# Tuning a nanobody against a bacterial acylphosphatase

The target is an acylphosphatase from Thermoanaerobacterium sp. RBIITD, and the binder is a 122-residue nanobody. The effects described here come from predicted structures, not measurements, and real binding may differ.

Target sequence: MMCVLAIININGIVKIEKKMCIRKGCIPTMKKMVHLKLTGYVQGVGLRYSVYRMACNLNITGYAKNLYDGSVEIVAEGDEENIKELIYYIKNGLRWAQVDNVEEKWEDYKGEYSNFDIR

Starting nanobody: QVQLQESGGGSVQAGGSLKLSCAASGRISSINAIGWFRQAPGQDREFVATIYSDGGTDYADSVKGRFTISRDNAKNTGYLQMNSLKPEDTAVYYCAASIRLRGSSGPRKVYWGQGTQVTVSS

Predicted starting complex, target first:
Amino acid sequence: MMCVLAIININGIVKIEKKMCIRKGCIPTMKKMVHLKLTGYVQGVGLRYSVYRMACNLNITGYAKNLYDGSVEIVAEGDEENIKELIYYIKNGLRWAQVDNVEEKWEDYKGEYSNFDIR
Amino acid sequence: QVQLQESGGGSVQAGGSLKLSCAASGRISSINAIGWFRQAPGQDREFVATIYSDGGTDYADSVKGRFTISRDNAKNTGYLQMNSLKPEDTAVYYCAASIRLRGSSGPRKVYWGQGTQVTVSS
Repeated sequence: MMCVLAIININGIVKIEKKMCIRKGCIPTMKKMVHLKLTGYVQGVGLRYSVYRMACNLNITGYAKNLYDGSVEIVAEGDEENIKELIYYIKNGLRWAQVDNVEEKWEDYKGEYSNFDIR
Repeated sequence: QVQLQESGGGSVQAGGSLKLSCAASGRISSINAIGWFRQAPGQDREFVATIYSDGGTDYADSVKGRFTISRDNAKNTGYLQMNSLKPEDTAVYYCAASIRLRGSSGPRKVYWGQGTQVTVSS
């Protein structure tokens, strides 16, 4: 199985578009939406800002919001593989946060967000 | 046991400069990273800057070019040089450090200071 990559340079940011090909033809990566709930030491530790920066690099739209119960809610729309990369980053790449659990609820893409907000 | 002690806060006019210090003391084997965060009244605490043990740095966009983070490993101390200060920089500044304790084979832990007030008036 071979991924076809297109390199796009926008405002000095290099973007890579992946498509997954199978024996009968190319299947483009699916756009999806996910609702995430993060628990642990996740507020006041730069998590939403880190997620915002990674989401922008991955062309993911949505938002990250602190909830009153101490958790963080993230809504992410975009390429499914890029959303999976964002989730991996949340679980493994944050320096100041301690993410104990990530609840994931995947849904069909709705196109509700034009940017990624910190709320 | 580890303690972080911030210093260097105070009041300054817009356009002025301040230098914050964060001294770590206790049973320290190594400091993986030193970071600065800030919290203005009614706002969530936000990231300002990080410096890693290899000297690499990361800054929030709002302070890039105006603030410089540095560290003195011999003194277990981090610094935040804040230039061209603006009223929106007014906040309580907290230092954080990711520290491995002496004699520990366990993971590094994150420690926080008590905060130091920075006030920038026009």

The site on the target combines loop residues Gly44, Val45, Gly46, Arg95 and Trp96, helix residues Arg48, Tyr49 and Arg53, and Asn66 on a strand. The nanobody meets it with both its framework and its CDR loops. Numbering runs sequentially along each chain and follows no antibody scheme.

Every mutation is in the nanobody, and each variant is built on and compared with the best design so far, the incumbent.

1. Problem: Ser98, in CDR3, only grazes the target's Trp96. Where does Ser98Lys stand against the starting design in predicted binding? Solution: Ahead, so it becomes the incumbent. Lys98 hydrogen-bonds to the backbone of the target's Arg95. Lysine's long, flexible side chain may suit this spot, though the new bond need not be the reason for the gain.

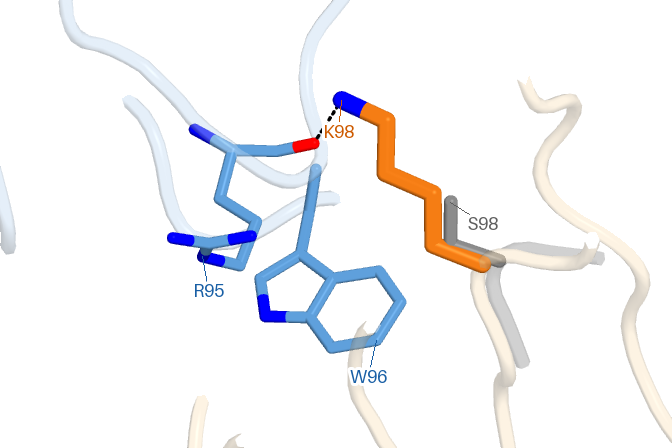
Ser98Lys beside the target's Arg95 and Trp96, with the old side chain gray, the new one orange and target residues blue. These views use one predicted model apiece and draw its polar contacts as dashes; a bond that most other predictions lack is treated as absent in the text.

2. Problem: Lys98 now bonds to the target's Arg95 backbone. Would Lys98Asp be expected to raise or lower binding? Solution: Lower it, most likely, and lysine stays. Asp98 forms a salt bridge with Arg95, and the nanobody's Ala33 also comes to rest against that arginine. These gains do not explain the decline, but they show that pairing opposite charges is no guarantee of improvement.

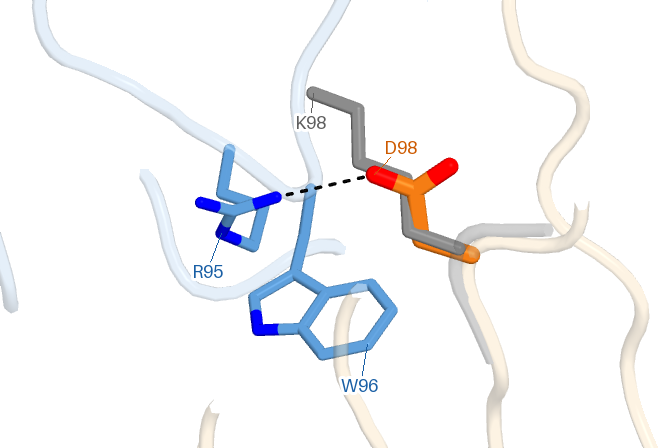
Lys98Asp with the target's Arg95 and Trp96.

3. Problem: Thr50, in CDR2, both packs against the target's Trp96 and hydrogen-bonds to it. Does Thr50Ile outperform the incumbent in modelled binding? Solution: No, it underperforms badly, and the model cannot place the nanobody with confidence. Isoleucine keeps threonine's branched shape but is larger and has no hydroxyl, so crowding, the missing polar group or both may be responsible.

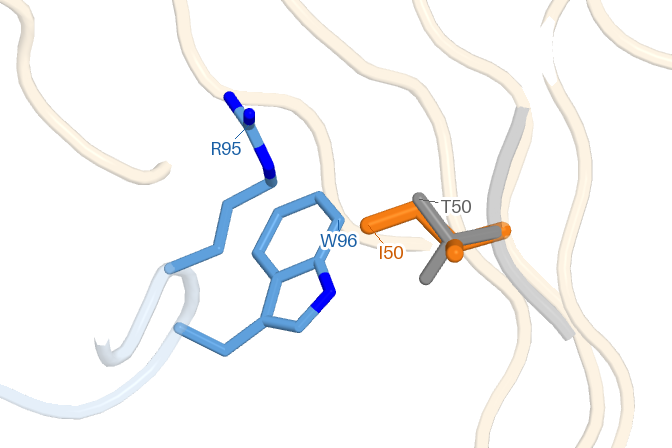
Thr50Ile laid onto the earlier design's pose, with the target's Arg95 and Trp96.

4. Problem: Lys98Asn puts a neutral amide in place of the lysine that bonds to the target's Arg95 backbone. Is it predicted to bind worse than the incumbent? Solution: Yes, far worse. Asn98 still hydrogen-bonds to that backbone, so the bond alone cannot account for lysine's advantage. Length or positive charge may matter, since serine, aspartate and asparagine all lack both.

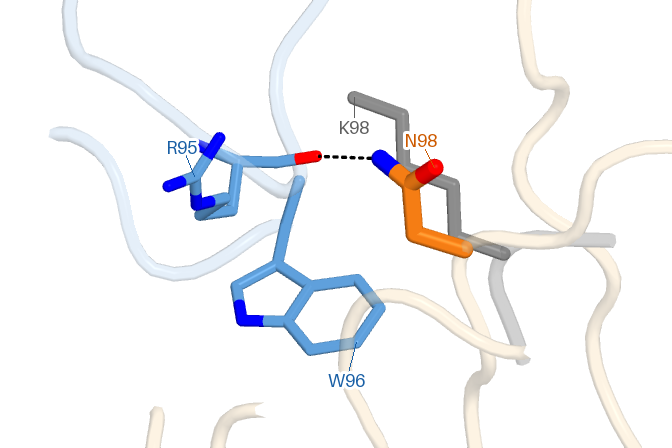
Lys98Asn with the target's Arg95 and Trp96.

5. Problem: Tyr52, in CDR2, lies against the target's Arg95. If the incumbent acquires Tyr52Arg, which way does predicted binding move? Solution: Probably nowhere, and tyrosine stays. Arg52 still packs against Arg95, although it brings like charges together and the nanobody's Thr50 loses its hydrogen bond to the target's Trp96. Neither apparent drawback shows in the outcome, which suggests some tolerance here.

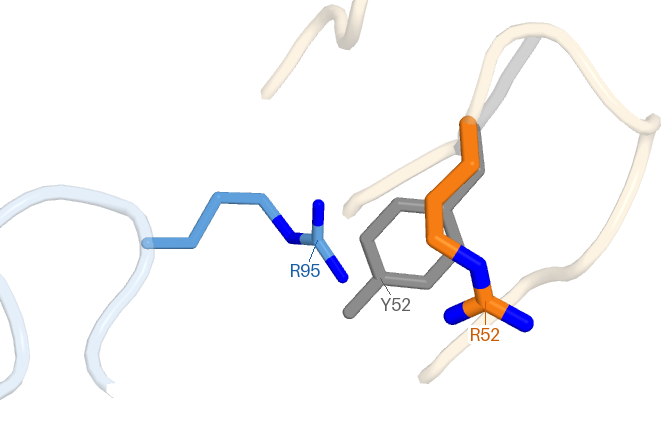
Tyr52Arg with the target's Arg95.

6. Problem: The incumbent's Thr50 offers the target's Trp96 a hydrogen bond and a packing surface. How does Thr50Trp change predicted affinity? Solution: It probably lowers it sharply, and no reliable docking emerges. A second indole likely cannot fit beside the target's own. As with isoleucine, the replacement is both bulkier than threonine and without its hydroxyl.

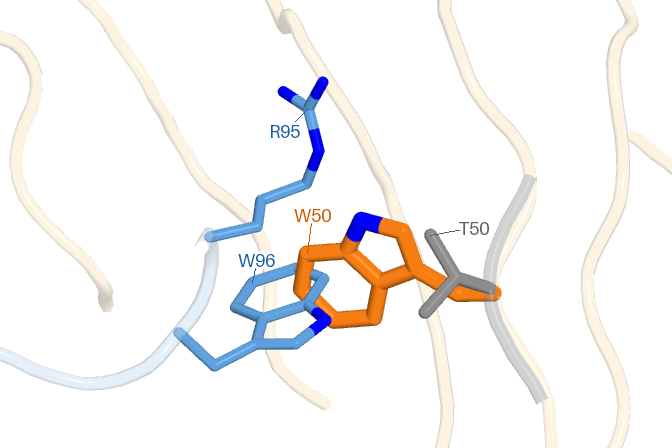
Thr50Trp laid onto the earlier design's pose, with the target's Arg95 and Trp96.

7. Problem: Gly35, in CDR1, makes only faint contact with the target's Trp96. Where does Gly35Ser stand against the incumbent in predicted binding? Solution: Far behind, with the binding pose left uncertain. Serine is a small addition, so glycine's value may lie in having no side chain at all, leaving room for the target's ring.

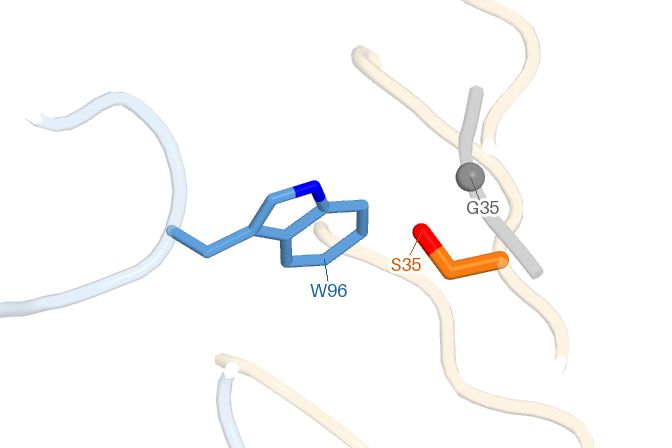
Gly35Ser with the target's Trp96.

8. Problem: The nanobody's Ala96, in CDR3, packs against the target's Trp96. Would Ala96Thr be expected to raise or lower binding? Solution: Lower it, most likely by a wide margin. The model finds no convincing arrangement of the complex. Threonine adds a methyl and a hydroxyl close to the backbone, plausibly more than this space can hold.

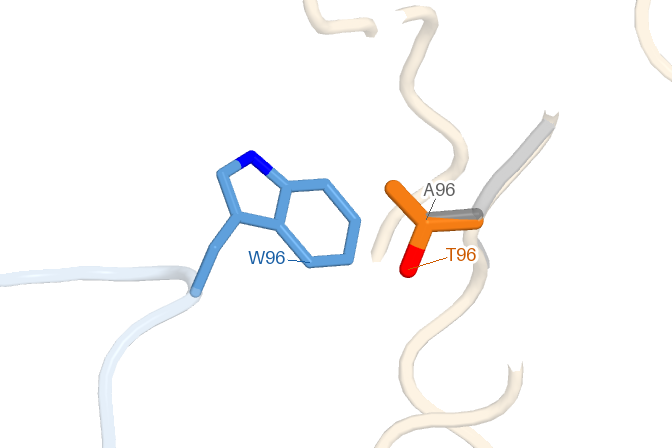
Ala96Thr with the target's Trp96.

9. Problem: Gly35Tyr puts an aromatic ring where glycine just brushes the target's Trp96. Does it outperform the incumbent in modelled binding? Solution: No, it falls far short and yields no dependable pose. Aromatic rings can stack favorably when they have room, but this one probably competes for the space the tryptophan needs.

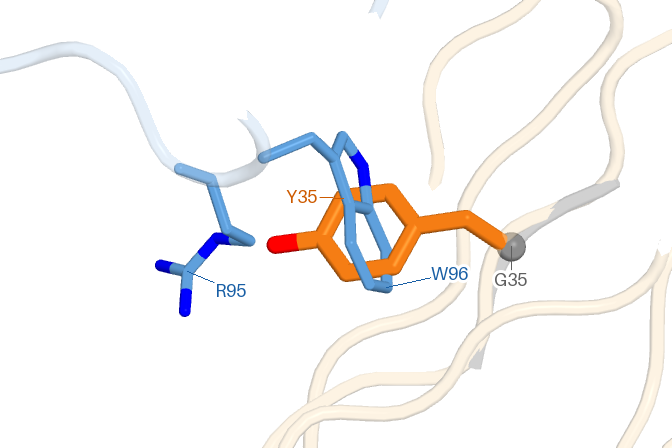
Gly35Tyr laid onto the earlier design's pose, with the target's Arg95 and Trp96.

10. Problem: Tyr59, in CDR2, is in marginal contact with the target's Tyr49 and Arg53. Is Tyr59Gly predicted to bind worse than the incumbent? Solution: No, they are comparable, and the incumbent is kept. Gly59 has the same slight contacts even with the whole ring gone, so the side chain seems to contribute little to the interface.

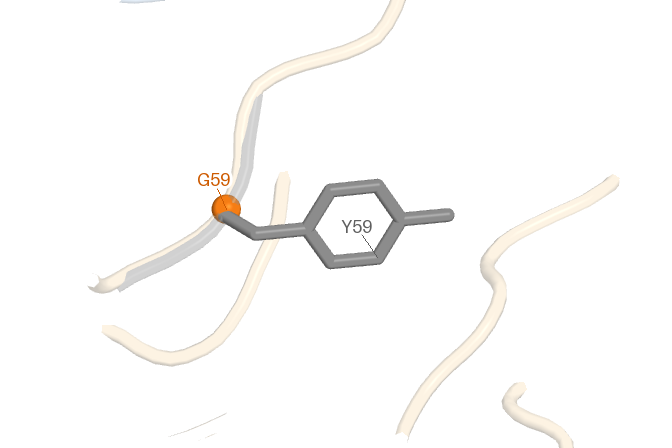
Tyr59Gly, with no target residue close enough to be drawn.

11. Problem: Asp58, in CDR2, forms a salt bridge with Arg53 on the target's helix. If the incumbent acquires Asp58Gly, which way does predicted binding move? Solution: Steeply downward, most likely, and the nanobody's placement becomes doubtful. Glycine cannot pair with the arginine, which suggests the salt bridge is an anchor, though added backbone flexibility could also contribute.

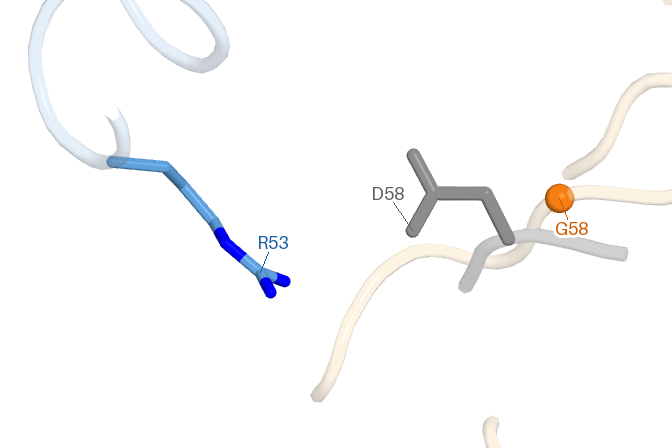
Asp58Gly with the target's Arg53.

12. Problem: Ala97, in CDR3, lightly touches the target's Trp96. How does Ala97Pro change predicted affinity? Solution: It probably lowers it greatly, leaving no trustworthy model of the complex. Proline restricts the backbone and removes an amide hydrogen, so it may distort the base of CDR3 and displace the nanobody's neighboring Ala96 and Lys98.

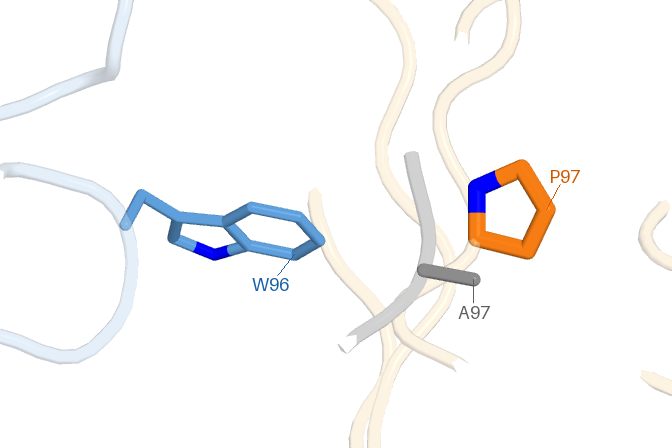
Ala97Pro with the target's Trp96.

13. Problem: Ala33, in CDR1, rests against the target's Trp96. Where does Ala33Met stand against the incumbent in predicted binding? Solution: Ahead, and it becomes the new incumbent, with Lys98 carried along. Met33 packs against both Arg95 and Trp96, while Lys98 loses its hydrogen bond to the Arg95 backbone. Methionine's flexible, nonpolar chain probably covers more of the indole and the arginine's hydrocarbon stem, outweighing whatever that bond supplied.

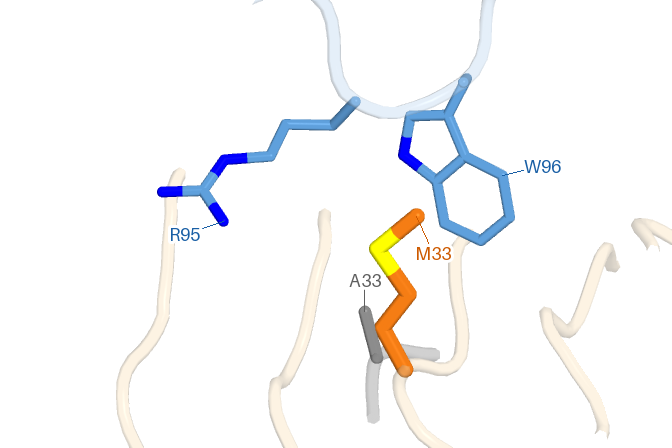
Ala33Met with the target's Arg95 and Trp96.

14. Problem: With Met33 in place, Gly35Asn replaces the glycine that skims the target's Trp96. Would it be expected to raise or lower binding? Solution: Lower it, most likely by a lot, and the model settles on no credible pose. Small, medium and large side chains have now all fared poorly here, consistent with a need for empty space or for glycine's backbone freedom.

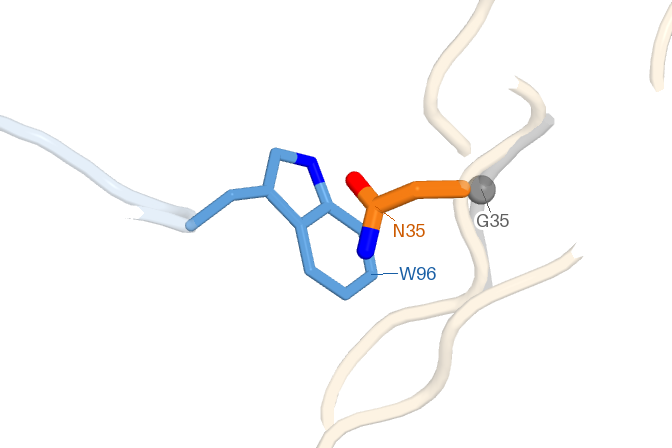
Gly35Asn laid onto the earlier design's pose, with the target's Trp96.

15. Problem: Tyr59Phe removes the hydroxyl from a residue that only brushes the target's Tyr49 and Arg53. Does it outperform the incumbent in modelled binding? Solution: No, they perform alike, and tyrosine stays. Phe59 keeps the same faint contacts. Together with the glycine variant, this suggests that neither the hydroxyl nor the ring matters much to the target.

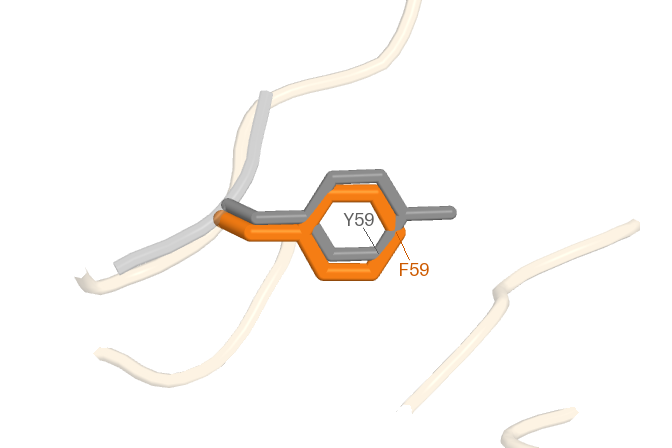
Tyr59Phe, with no target residue close enough to be drawn.

16. Problem: Ala96Leu enlarges the nanobody's methyl group that sits against the target's Trp96. Is it predicted to bind worse than the incumbent? Solution: Yes, much worse, with no well-supported docking. Nonpolar leucine fares poorly just as polar threonine does, which points to size as the likely limit.

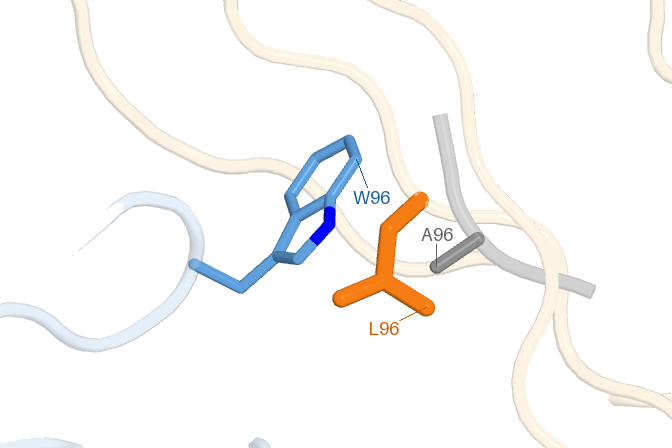
Ala96Leu with the target's Trp96.

17. Problem: Tyr52 still packs against the target's Arg95. If the incumbent acquires Tyr52Lys, which way does predicted binding move? Solution: It probably stays flat, so the incumbent holds. Lys52 puts a positive charge near Arg95 and no longer packs against it. The contacts alone would suggest a penalty, but as with arginine, the position appears forgiving.

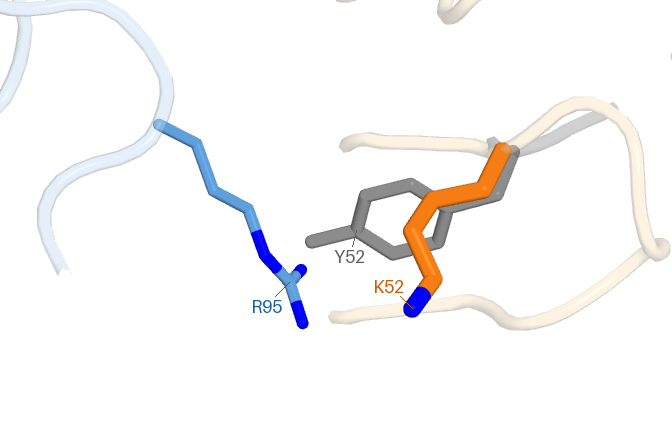
Tyr52Lys with the target's Arg95.

The best design overall is Ala33Met + Ser98Lys. It is predicted to bind far better than the starting nanobody, and its interface is modelled with confidence.

Final nanobody: QVQLQESGGGSVQAGGSLKLSCAASGRISSINMIGWFRQAPGQDREFVATIYSDGGTDYADSVKGRFTISRDNAKNTGYLQMNSLKPEDTAVYYCAAKIRLRGSSGPRKVYWGQGTQVTVSS

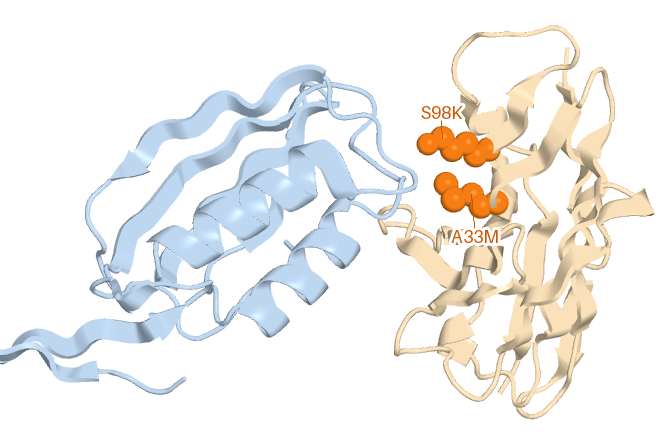
The whole final complex, with the target pale blue, the nanobody pale orange and the side chains that differ from the start as orange spheres.

What does this target want from a binder? Above all, the predictions favor a close-fitting pocket for its Trp96. On the nanobody, that means no side chain at Gly35, a small one at Ala96 and a compact hydroxyl-bearing one at Thr50. The room to grow is at position 33, where methionine reaches the target's Arg95 as well. Lysine is the best residue tried at 98, for reasons the contacts leave open, and the acidic Asp58 is favored opposite the target's Arg53.

The rest of the modelled interface is untested by mutation. The nanobody's Phe37 and Val110 help enclose the target's Trp96, and its Phe37 and Trp112 cover the target's Val45. Its Phe47, Ala60 and Asp61 meet the target's Tyr49, its Asp44 pairs with the target's Arg48, and its Arg45 bonds to the backbone of the target's Gly44. Its Lys64 sits near the like-charged Arg53, with unknown effect.

Nanobody positions 52 and 59 accept the replacements tried without predicted gain or loss. The predictions argue against added bulk at 35, 50 or 96, proline at 97, aspartate or asparagine at 98, and removal of the acidic side chain at 58.